Designing a nanobody against the bacterial toxin RelE

This site on RelE, an addiction module toxin, poses a problem of mixed chemistry. Its mostly helical surface sets hydrophobic side chains among charges of both signs, so a binder has to cover the greasy parts without burying a charge that has no partner.

Target sequence: MELVVLKQAKRELKDAPKDIIEDVFALFDDLMAGKNLSMPISRPLPSIAKGLHELRLSGRSGEFRVFYVVRIEDAIYVLHATQKKKQELDRRTSDLLRLRIRSIGL

Starting nanobody: EVQLVESGGGLVQPGGSLTLSCAASGFTISTYYMAWYRQAPGKKRELVAYILTDGSTDYMKSVKGRFTISRDNAKNSVYLQMNSLRAEDTAVYYCAASSFDDFRRYWGQGTLVTVSS

Computed backbone of the complex, before any changes:
């Protein structure tokens, strides 16, 4: 499968805590290999968008989240990455994800 | 073409030392995150150590203080110095390179390390 990381998501990933960077690459490798990731590592977010998922990574600074969408033509778009202080998804993150999904012309 | 070639594996007694080398060709490691993984028989591949582009390192708990990862960008190579080796360090060791530019990873073929009396 092809992995496409949005420019904004690249910037956010470069700022990720150093202790989770290797986990990010390992999970991206699994996604590109066609592995179906499931709970508790990957949570589907169908209420926001079809095919949207949240990767949940734990590091020393707390929880880190990477949001990606799986598309029909075997492409994965990484939309957003952020440090999370709360477990629940807030409205600002949901709106940002919808905006970025629209920006890739899907 | 893009390759990572590990070397330096072999048979060593407990308490001994080995230096593993990973030579890269077909790309320049200076902008890559480099890591060592290992896989023991019947076990999943596990991260041993990594070194970021800024030189920051981390290690799995069982090897901290015994193993040292380093990079030499001029030789396009990364190393794993393994000291105070134990039987549980027996595994095939793999080098990996990762880039934030394309989020691709490249893997070596592996080098066998056997720690046995």
């Amino acid at each position: 499968m092809e992995l496409v990381v949005l420019k904004q998501a690249k910037r956010e990933l470069k700022d990720a805590p150093k202790d989770i960077i290797e986990d990010v690459f390992a999970l991206f490798d699994d996604l590109m290999a066609g592995k179906n990731l499931s709970m508790p590592i990957s949570r589907p977010l169908p209420s926001i968008a079809k095919g949207l998922h949240e990767l949940r990574l734990s590091g020393r600074s707390g929880e880190f989240r990477v949001f990606y969408v799986v598309r029909i033509e075997d492409a994965i778009y990484v939309l957003h990455a952020t440090q999370k202080k709360k477990q629940e998804l807030d409205r600002r993150t949901s709106d940002l994800l919808r905006l970025r999904i629209r920006s890739i012309g899907l | 073409e893009v390759q990572l070639v590990e070397s330096g594996g072999g048979l060593v007694q407990p308490g001994g030392s080995l230096t593993l080398s990973c030579a890269a060709s077909g790309f320049t490691i200076s902008t890559y995150y480099m890591a060592w993984y290992r896989q023991a028989p019947g076990k999943k591949r596990e991260l041993v150590a990594y070194i970021l582009t800024d030189g920051s390192t981390d290690y799995m708990k069982s090897v901290k203080g015994r193993f040292t990862i380093s990079r030499d960008n001029a030789k396009n190579s990364v190393y794993l110095q393994m000291n105070s080796l134990r039987a549980e360090d027996t595994a095939v060791y793999y080098c990996a390179a990762s880039s934030f530019d394309d989020f691709r990873r490249y893997w070596g073929q592996g080098t066998l390390v056997t720690v046995s009396s």

The structures and outcomes here are all computed, so each verdict comes from a prediction and not from an assay. Numbering is sequential along each chain and follows no antibody scheme. Each step makes substitutions in the best binder so far, called the reference, and RelE residues are always marked as the target's.

Step 1. The Phe103Gln and Arg105Met form of the binder is predicted to grip the target far less tightly. In CDR3, Phe103 nestles among target Val5, Lys10, Leu13, Phe25 and Phe28, while Arg105 forms a salt bridge with target Glu22. The variant cannot be placed reliably, and either loss could be responsible.

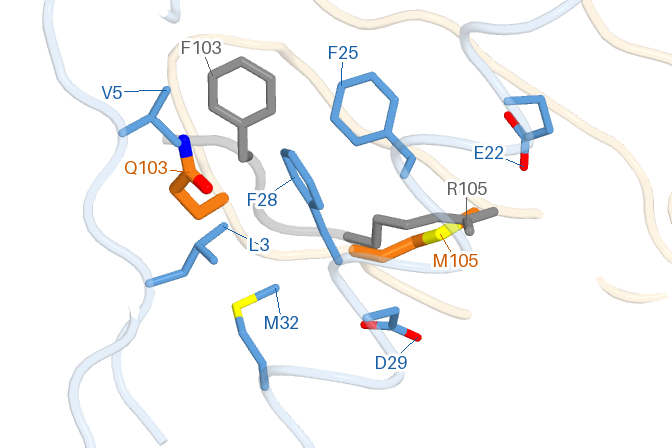
Phe103Gln and Arg105Met laid onto the earlier pose, with old side chains gray, new ones orange, and target Leu3, Val5, Glu22, Phe25, Phe28, Asp29 and Met32 blue. Here and below, any dashes link polar atoms that lie close in one sampled model; a bond that most other predictions lack is treated as absent in the text.

Step 2. The binder is changed by Phe100Thr and Arg105Lys. What follows for predicted binding is severe impairment. Phe100 normally covers target Ile21 and Phe25, which threonine is probably too small to do, and lysine keeps arginine's charge but not its shape. No convincing complex emerges, and the two effects cannot be separated here.

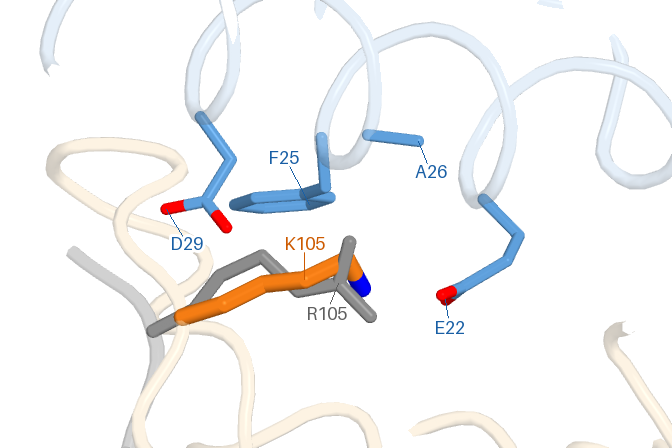
Arg105Lys laid onto the earlier pose, beside target Glu22, Phe25, Ala26 and Asp29.

Step 3. For this binder, Leu52Glu with Thr53Ser is predicted to be binding-neutral. In CDR2, Glu52 rests on target Lys18 as leucine does and adds a salt bridge, while position 53 makes no lasting contact. Tyr33 loses its packing on target Phe25, and Arg105 on target Asp29, possibly offsetting the new ion pair. Neither substitution is kept.

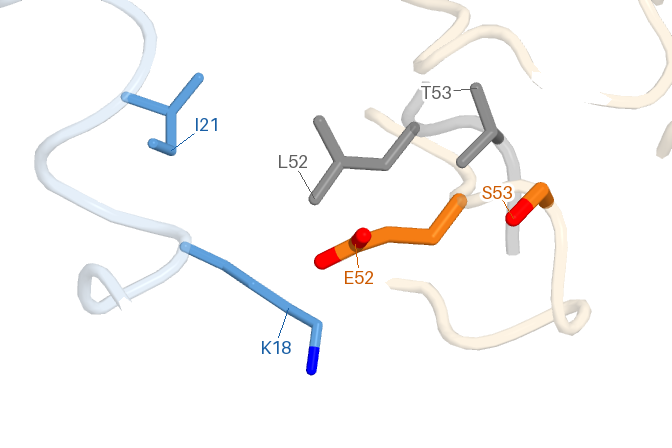
Leu52Glu and Thr53Ser, with target Lys18 and Ile21.

Step 4. The Arg105Lys form is expected to hold the target far less tightly. Arginine pairs with target Glu22 and lies against target Phe25 and Asp29, whereas the lysine variant finds no dependable pose. Positive charge alone seems insufficient, probably because the flat guanidinium group also offers packing and several hydrogen bonds.

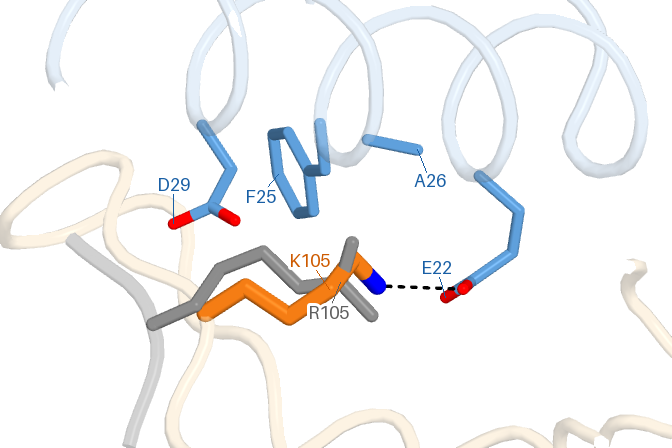
Arg105Lys, with target Glu22, Phe25, Ala26 and Asp29.

Step 5. The substitution is Leu52Phe, and predicted binding is enhanced. The ring keeps the contact with target Lys18 and also reaches target Ile21, plausibly burying more hydrophobic surface. Elsewhere Arg104 settles against target Met32, and Arg105 loses its packing on target Asp29. This becomes the reference.

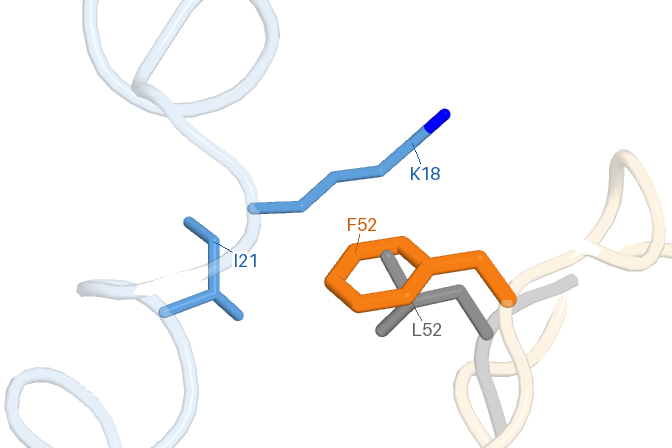
Leu52Phe, with target Lys18 and Ile21.

Step 6. Arg105Gln greatly hinders modelled binding. In this reference, Arg105 forms salt bridges with both target Glu22 and Asp29 while lying on target Phe25. Neutral glutamine can form neither bridge, which may be why the variant has no well-defined placement.

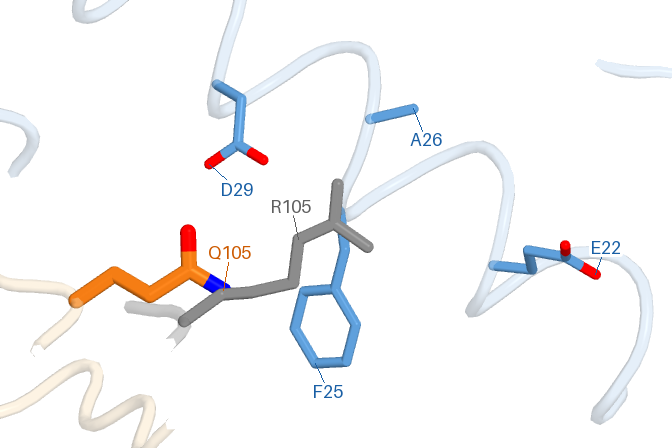
Arg105Gln, with target Glu22, Phe25, Ala26 and Asp29.

Step 7. The Ser98Leu and Phe100Tyr form is predicted to grip about as tightly as the reference. Both positions still touch target Phe25, and Tyr100 keeps target Lys14 but not target Ile21. Phe52 also leaves that isoleucine, and Tyr33 loses its hydrogen bond to target Glu22 and its packing on target Phe25. The extra bulk seems tolerated, but the pair is not carried forward.

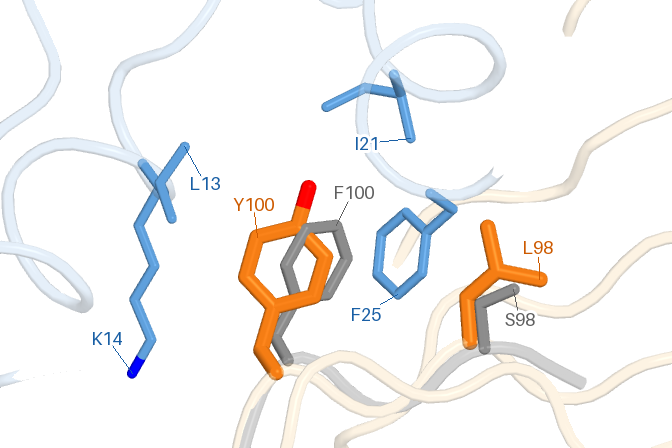
Ser98Leu and Phe100Tyr, with target Leu13, Lys14, Ile21 and Phe25.

Step 8. The binder receives Asp101Ile and Arg104Thr, and computed binding is badly impaired. The Asp101 backbone hydrogen-bonds to target Lys10, while Arg104 bonds to the backbone of target Leu3 and leans on target Met32. The variant gives no trustworthy pose. Threonine may lack the reach, or isoleucine may distort the loop.

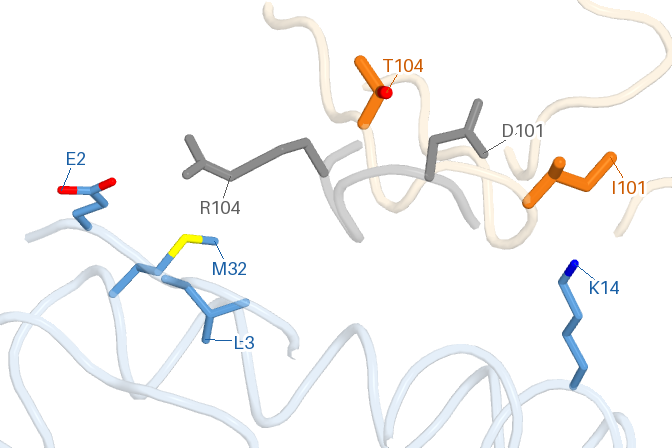
Asp101Ile and Arg104Thr, with target Glu2, Leu3, Lys14 and Met32.

Step 9. Phe52Pro with Thr53Ser hinders predicted binding. Where phenylalanine covers target Lys18 and Ile21, proline only grazes the lysine, and position 53 still has no stable partner. The salt bridge from Asp58 to target Arg60 goes too, as does some packing by Tyr33 and Arg104. Losing the ring is the likelier cause, though this step does not isolate it.

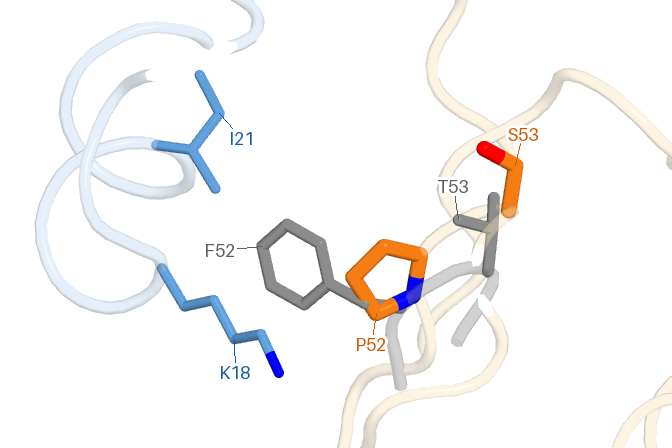
Phe52Pro and Thr53Ser, with target Lys18 and Ile21.

Step 10. The Phe52Gly form is modelled as gripping less tightly. With no side chain, position 52 lets go of target Lys18 and Ile21. Asp54 also loses its salt bridge to that lysine, and Tyr33 its hydrogen bond to target Glu22 and packing on target Phe25, suggesting that the ring helps seat its neighbours.

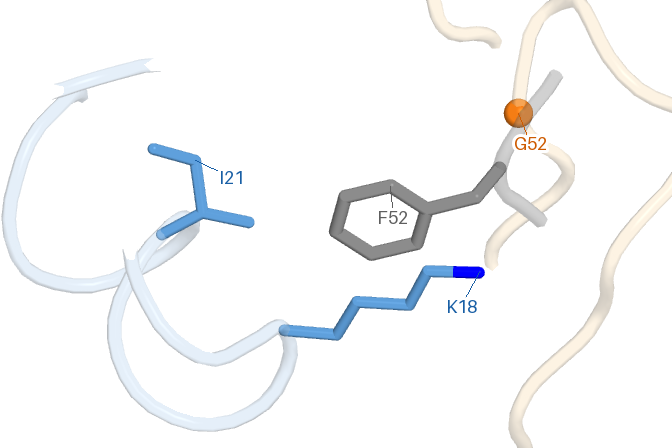
Phe52Gly, with target Lys18 and Ile21.

Step 11. The binder is changed by Phe100Gln, and the predicted result is impaired binding. Phenylalanine spans target Lys14, Ile21 and Phe25, but glutamine keeps only the last, and Phe103 slips off target Lys10. A flexible polar amide is probably a poor cover for this largely nonpolar patch.

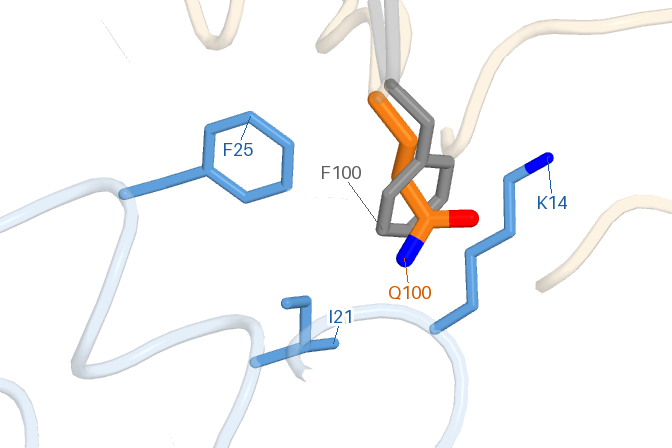
Phe100Gln, with target Lys14, Ile21 and Phe25.

Step 12. Tyr50Val is expected to hinder binding. Tyrosine only brushes target Lys18 and Asp19, and valine has no persistent contact, so the direct loss explains little. Asp58 parts from target Arg60 and Arg104 from target Met32, hinting that Tyr50 supports the wider fit.

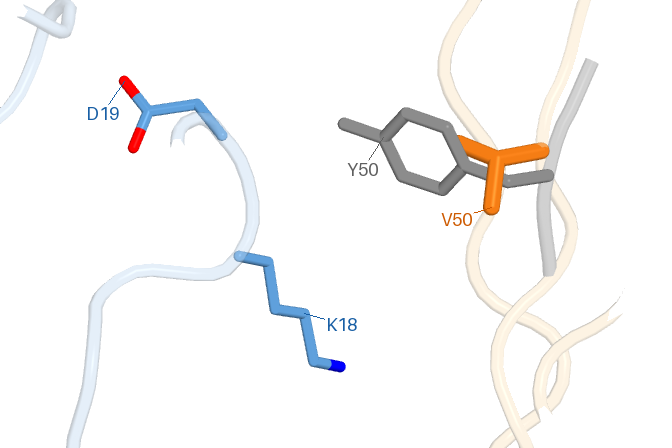
Tyr50Val, with target Lys18 and Asp19.

Step 13. The Tyr33Arg and Ser56Trp form is predicted to grip more tightly. In CDR1, position 33 trades packing on target Ile21, Glu22 and Phe25, plus a hydrogen bond to that glutamate, for a salt bridge with it. Position 56 swaps a hydrogen bond to target Lys18 for packing against it, while Phe100 loses target Lys14. Either substitution could supply the gain, and both enter the reference.

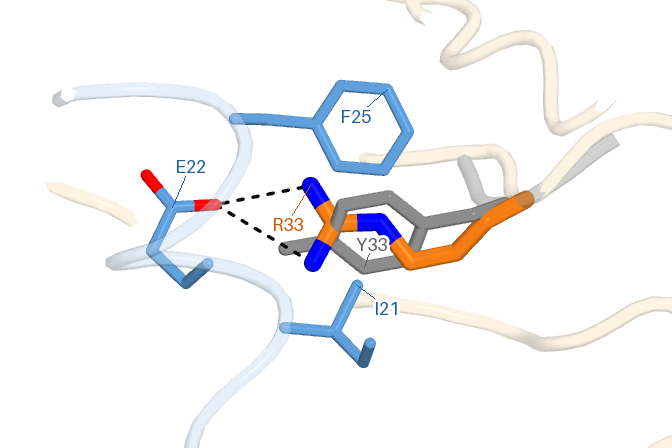
Tyr33Arg, with target Ile21, Glu22 and Phe25.

Step 14. Thr53Ser is made alone, and what follows for computed binding is enhancement. Neither residue holds a contact with the target, so there is no direct explanation. Phe100 regains target Lys14, perhaps through a small shift in how the binder sits. Ser53 joins the reference.

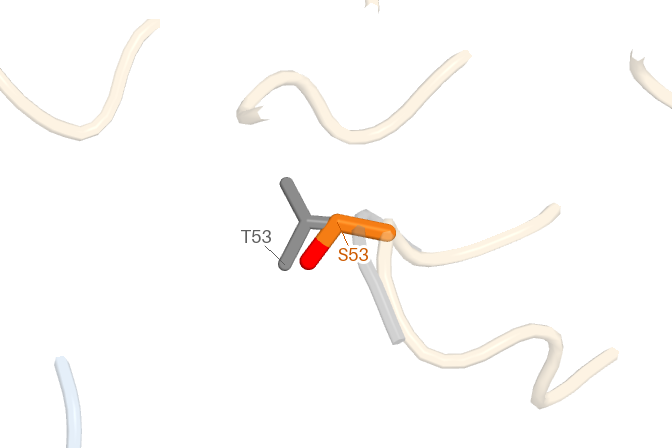
Thr53Ser, with no target residue near enough to draw.

Step 15. Phe52Lys with Trp56Ser strongly hinders predicted binding. Both rings lie against target Lys18, with Phe52 also on target Ile21, and neither replacement keeps a steady contact. The Asp54 and Asp58 salt bridges disappear, as does the Arg104 bond to target Leu3. Besides the lost packing, Lys52 may be repelled by the target lysine.

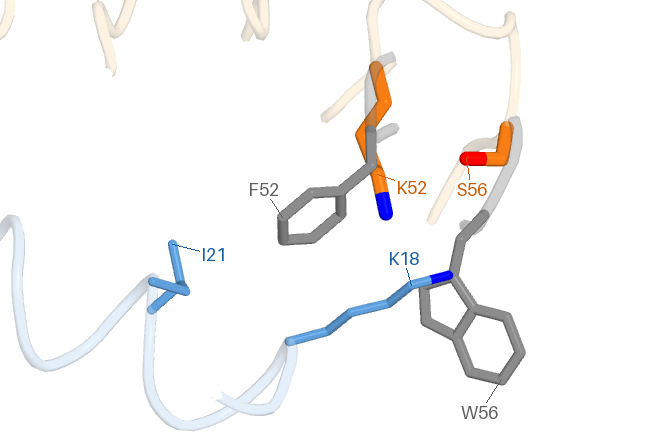
Phe52Lys and Trp56Ser, with target Lys18 and Ile21.

Step 16. The Phe52Tyr and Asp102Val form is expected to grip far less tightly. Tyrosine keeps target Lys18 but misses target Ile21, and position 102 has no regular partner before or after. Contacts with target Arg60, Lys14 and Leu3 also vanish. The added hydroxyl may fit poorly, or valine may reshape CDR3, and the contacts cannot say which.

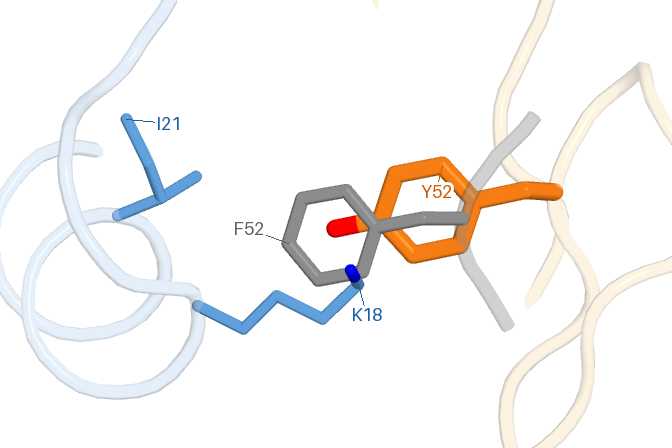
Phe52Tyr, with target Lys18 and Ile21.

Step 17. The substitution is Phe52Trp, and modelled binding is impaired. Tryptophan still covers target Lys18 and Ile21, but Asp54 loses its bridge to that lysine and Phe100 leaves target Lys14. The larger ring probably keeps its own contacts at the expense of others.

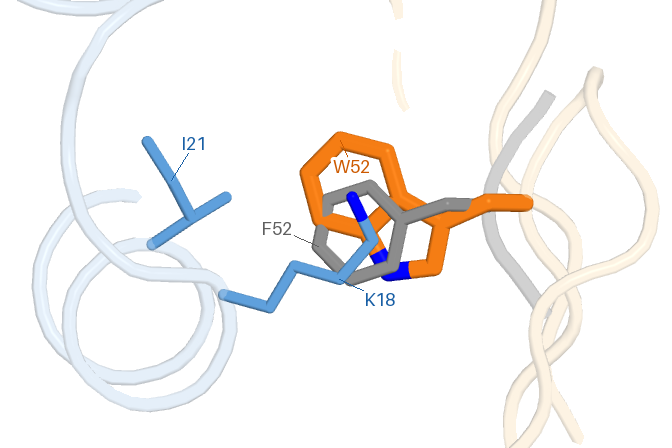
Phe52Trp, with target Lys18 and Ile21.

Step 18. Phe103Ser with Arg105Ala greatly hinders computed binding. These short side chains can hardly replace the ring among target Val5, Leu13, Phe25 and Phe28, or the bridges to target Glu22 and Asp29. No reliable complex is found, and each substitution's share is unknown.

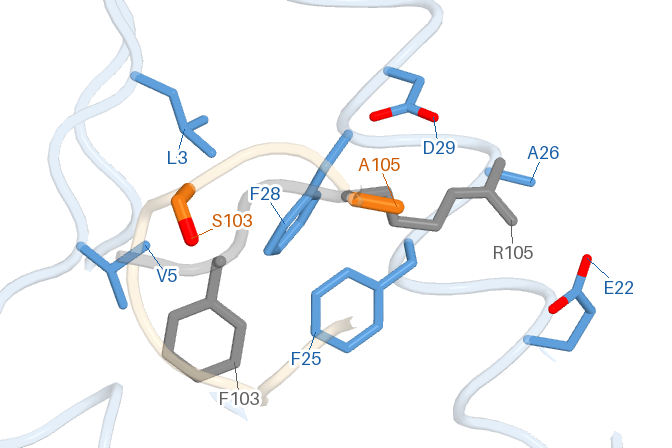
Phe103Ser and Arg105Ala laid onto the earlier pose, with target residues including Val5, Glu22, Phe25, Phe28 and Asp29.

Step 19. The Arg33Phe form is predicted to grip far less tightly. Phenylalanine touches target Ile21, Glu22 and Phe25 but gives up the salt bridge, and Arg104 loses target Leu3 and Met32. Unlike arginine or tyrosine, it has no polar group, so it probably covers the glutamate without satisfying it.

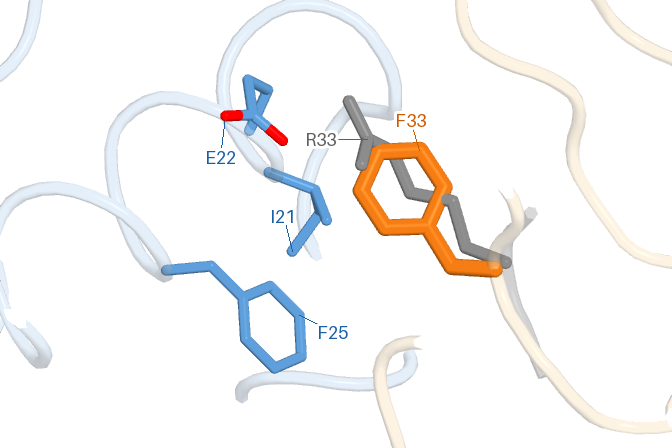
Arg33Phe, with target Ile21, Glu22 and Phe25.

The best design overall is the reference from step 14. It carries Tyr33Arg, Leu52Phe, Thr53Ser and Ser56Trp, and is predicted to bind far better than the start, with a confidently modelled interface.

Final nanobody: EVQLVESGGGLVQPGGSLTLSCAASGFTISTYRMAWYRQAPGKKRELVAYIFSDGWTDYMKSVKGRFTISRDNAKNSVYLQMNSLRAEDTAVYYCAASSFDDFRRYWGQGTLVTVSS

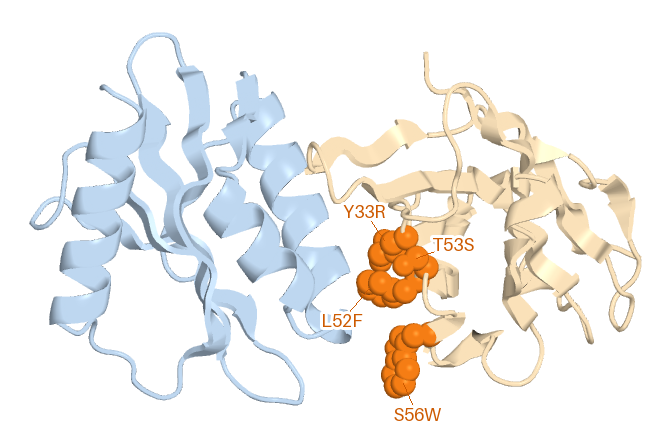
The whole final complex, with the target pale blue, the binder pale orange and side chains that differ from the start as orange spheres.

For the target's acidic side, the predictions favor arginine at binder position 105, bridging target Glu22 and Asp29, and at 33, pairing with the same glutamate. Over the hydrophobic patch around target Phe25 they favor an aromatic ring at 100 and keeping Phe103, although the latter is only ever replaced alongside Arg105.

Near target Lys18 and Ile21, they favor phenylalanine at 52 over leucine, glycine or tryptophan, with serine at 53 and Tyr50 retained. Trp56 suits this region in the models, but its separate contribution is untested. Asp54, Asp58, Arg104 and the Asp101 backbone supply further polar contacts that look worth preserving.

The predictions argue against replacing Arg105, even with lysine, putting a purely hydrophobic ring at 33, or stripping the rings from 50, 52 and 100.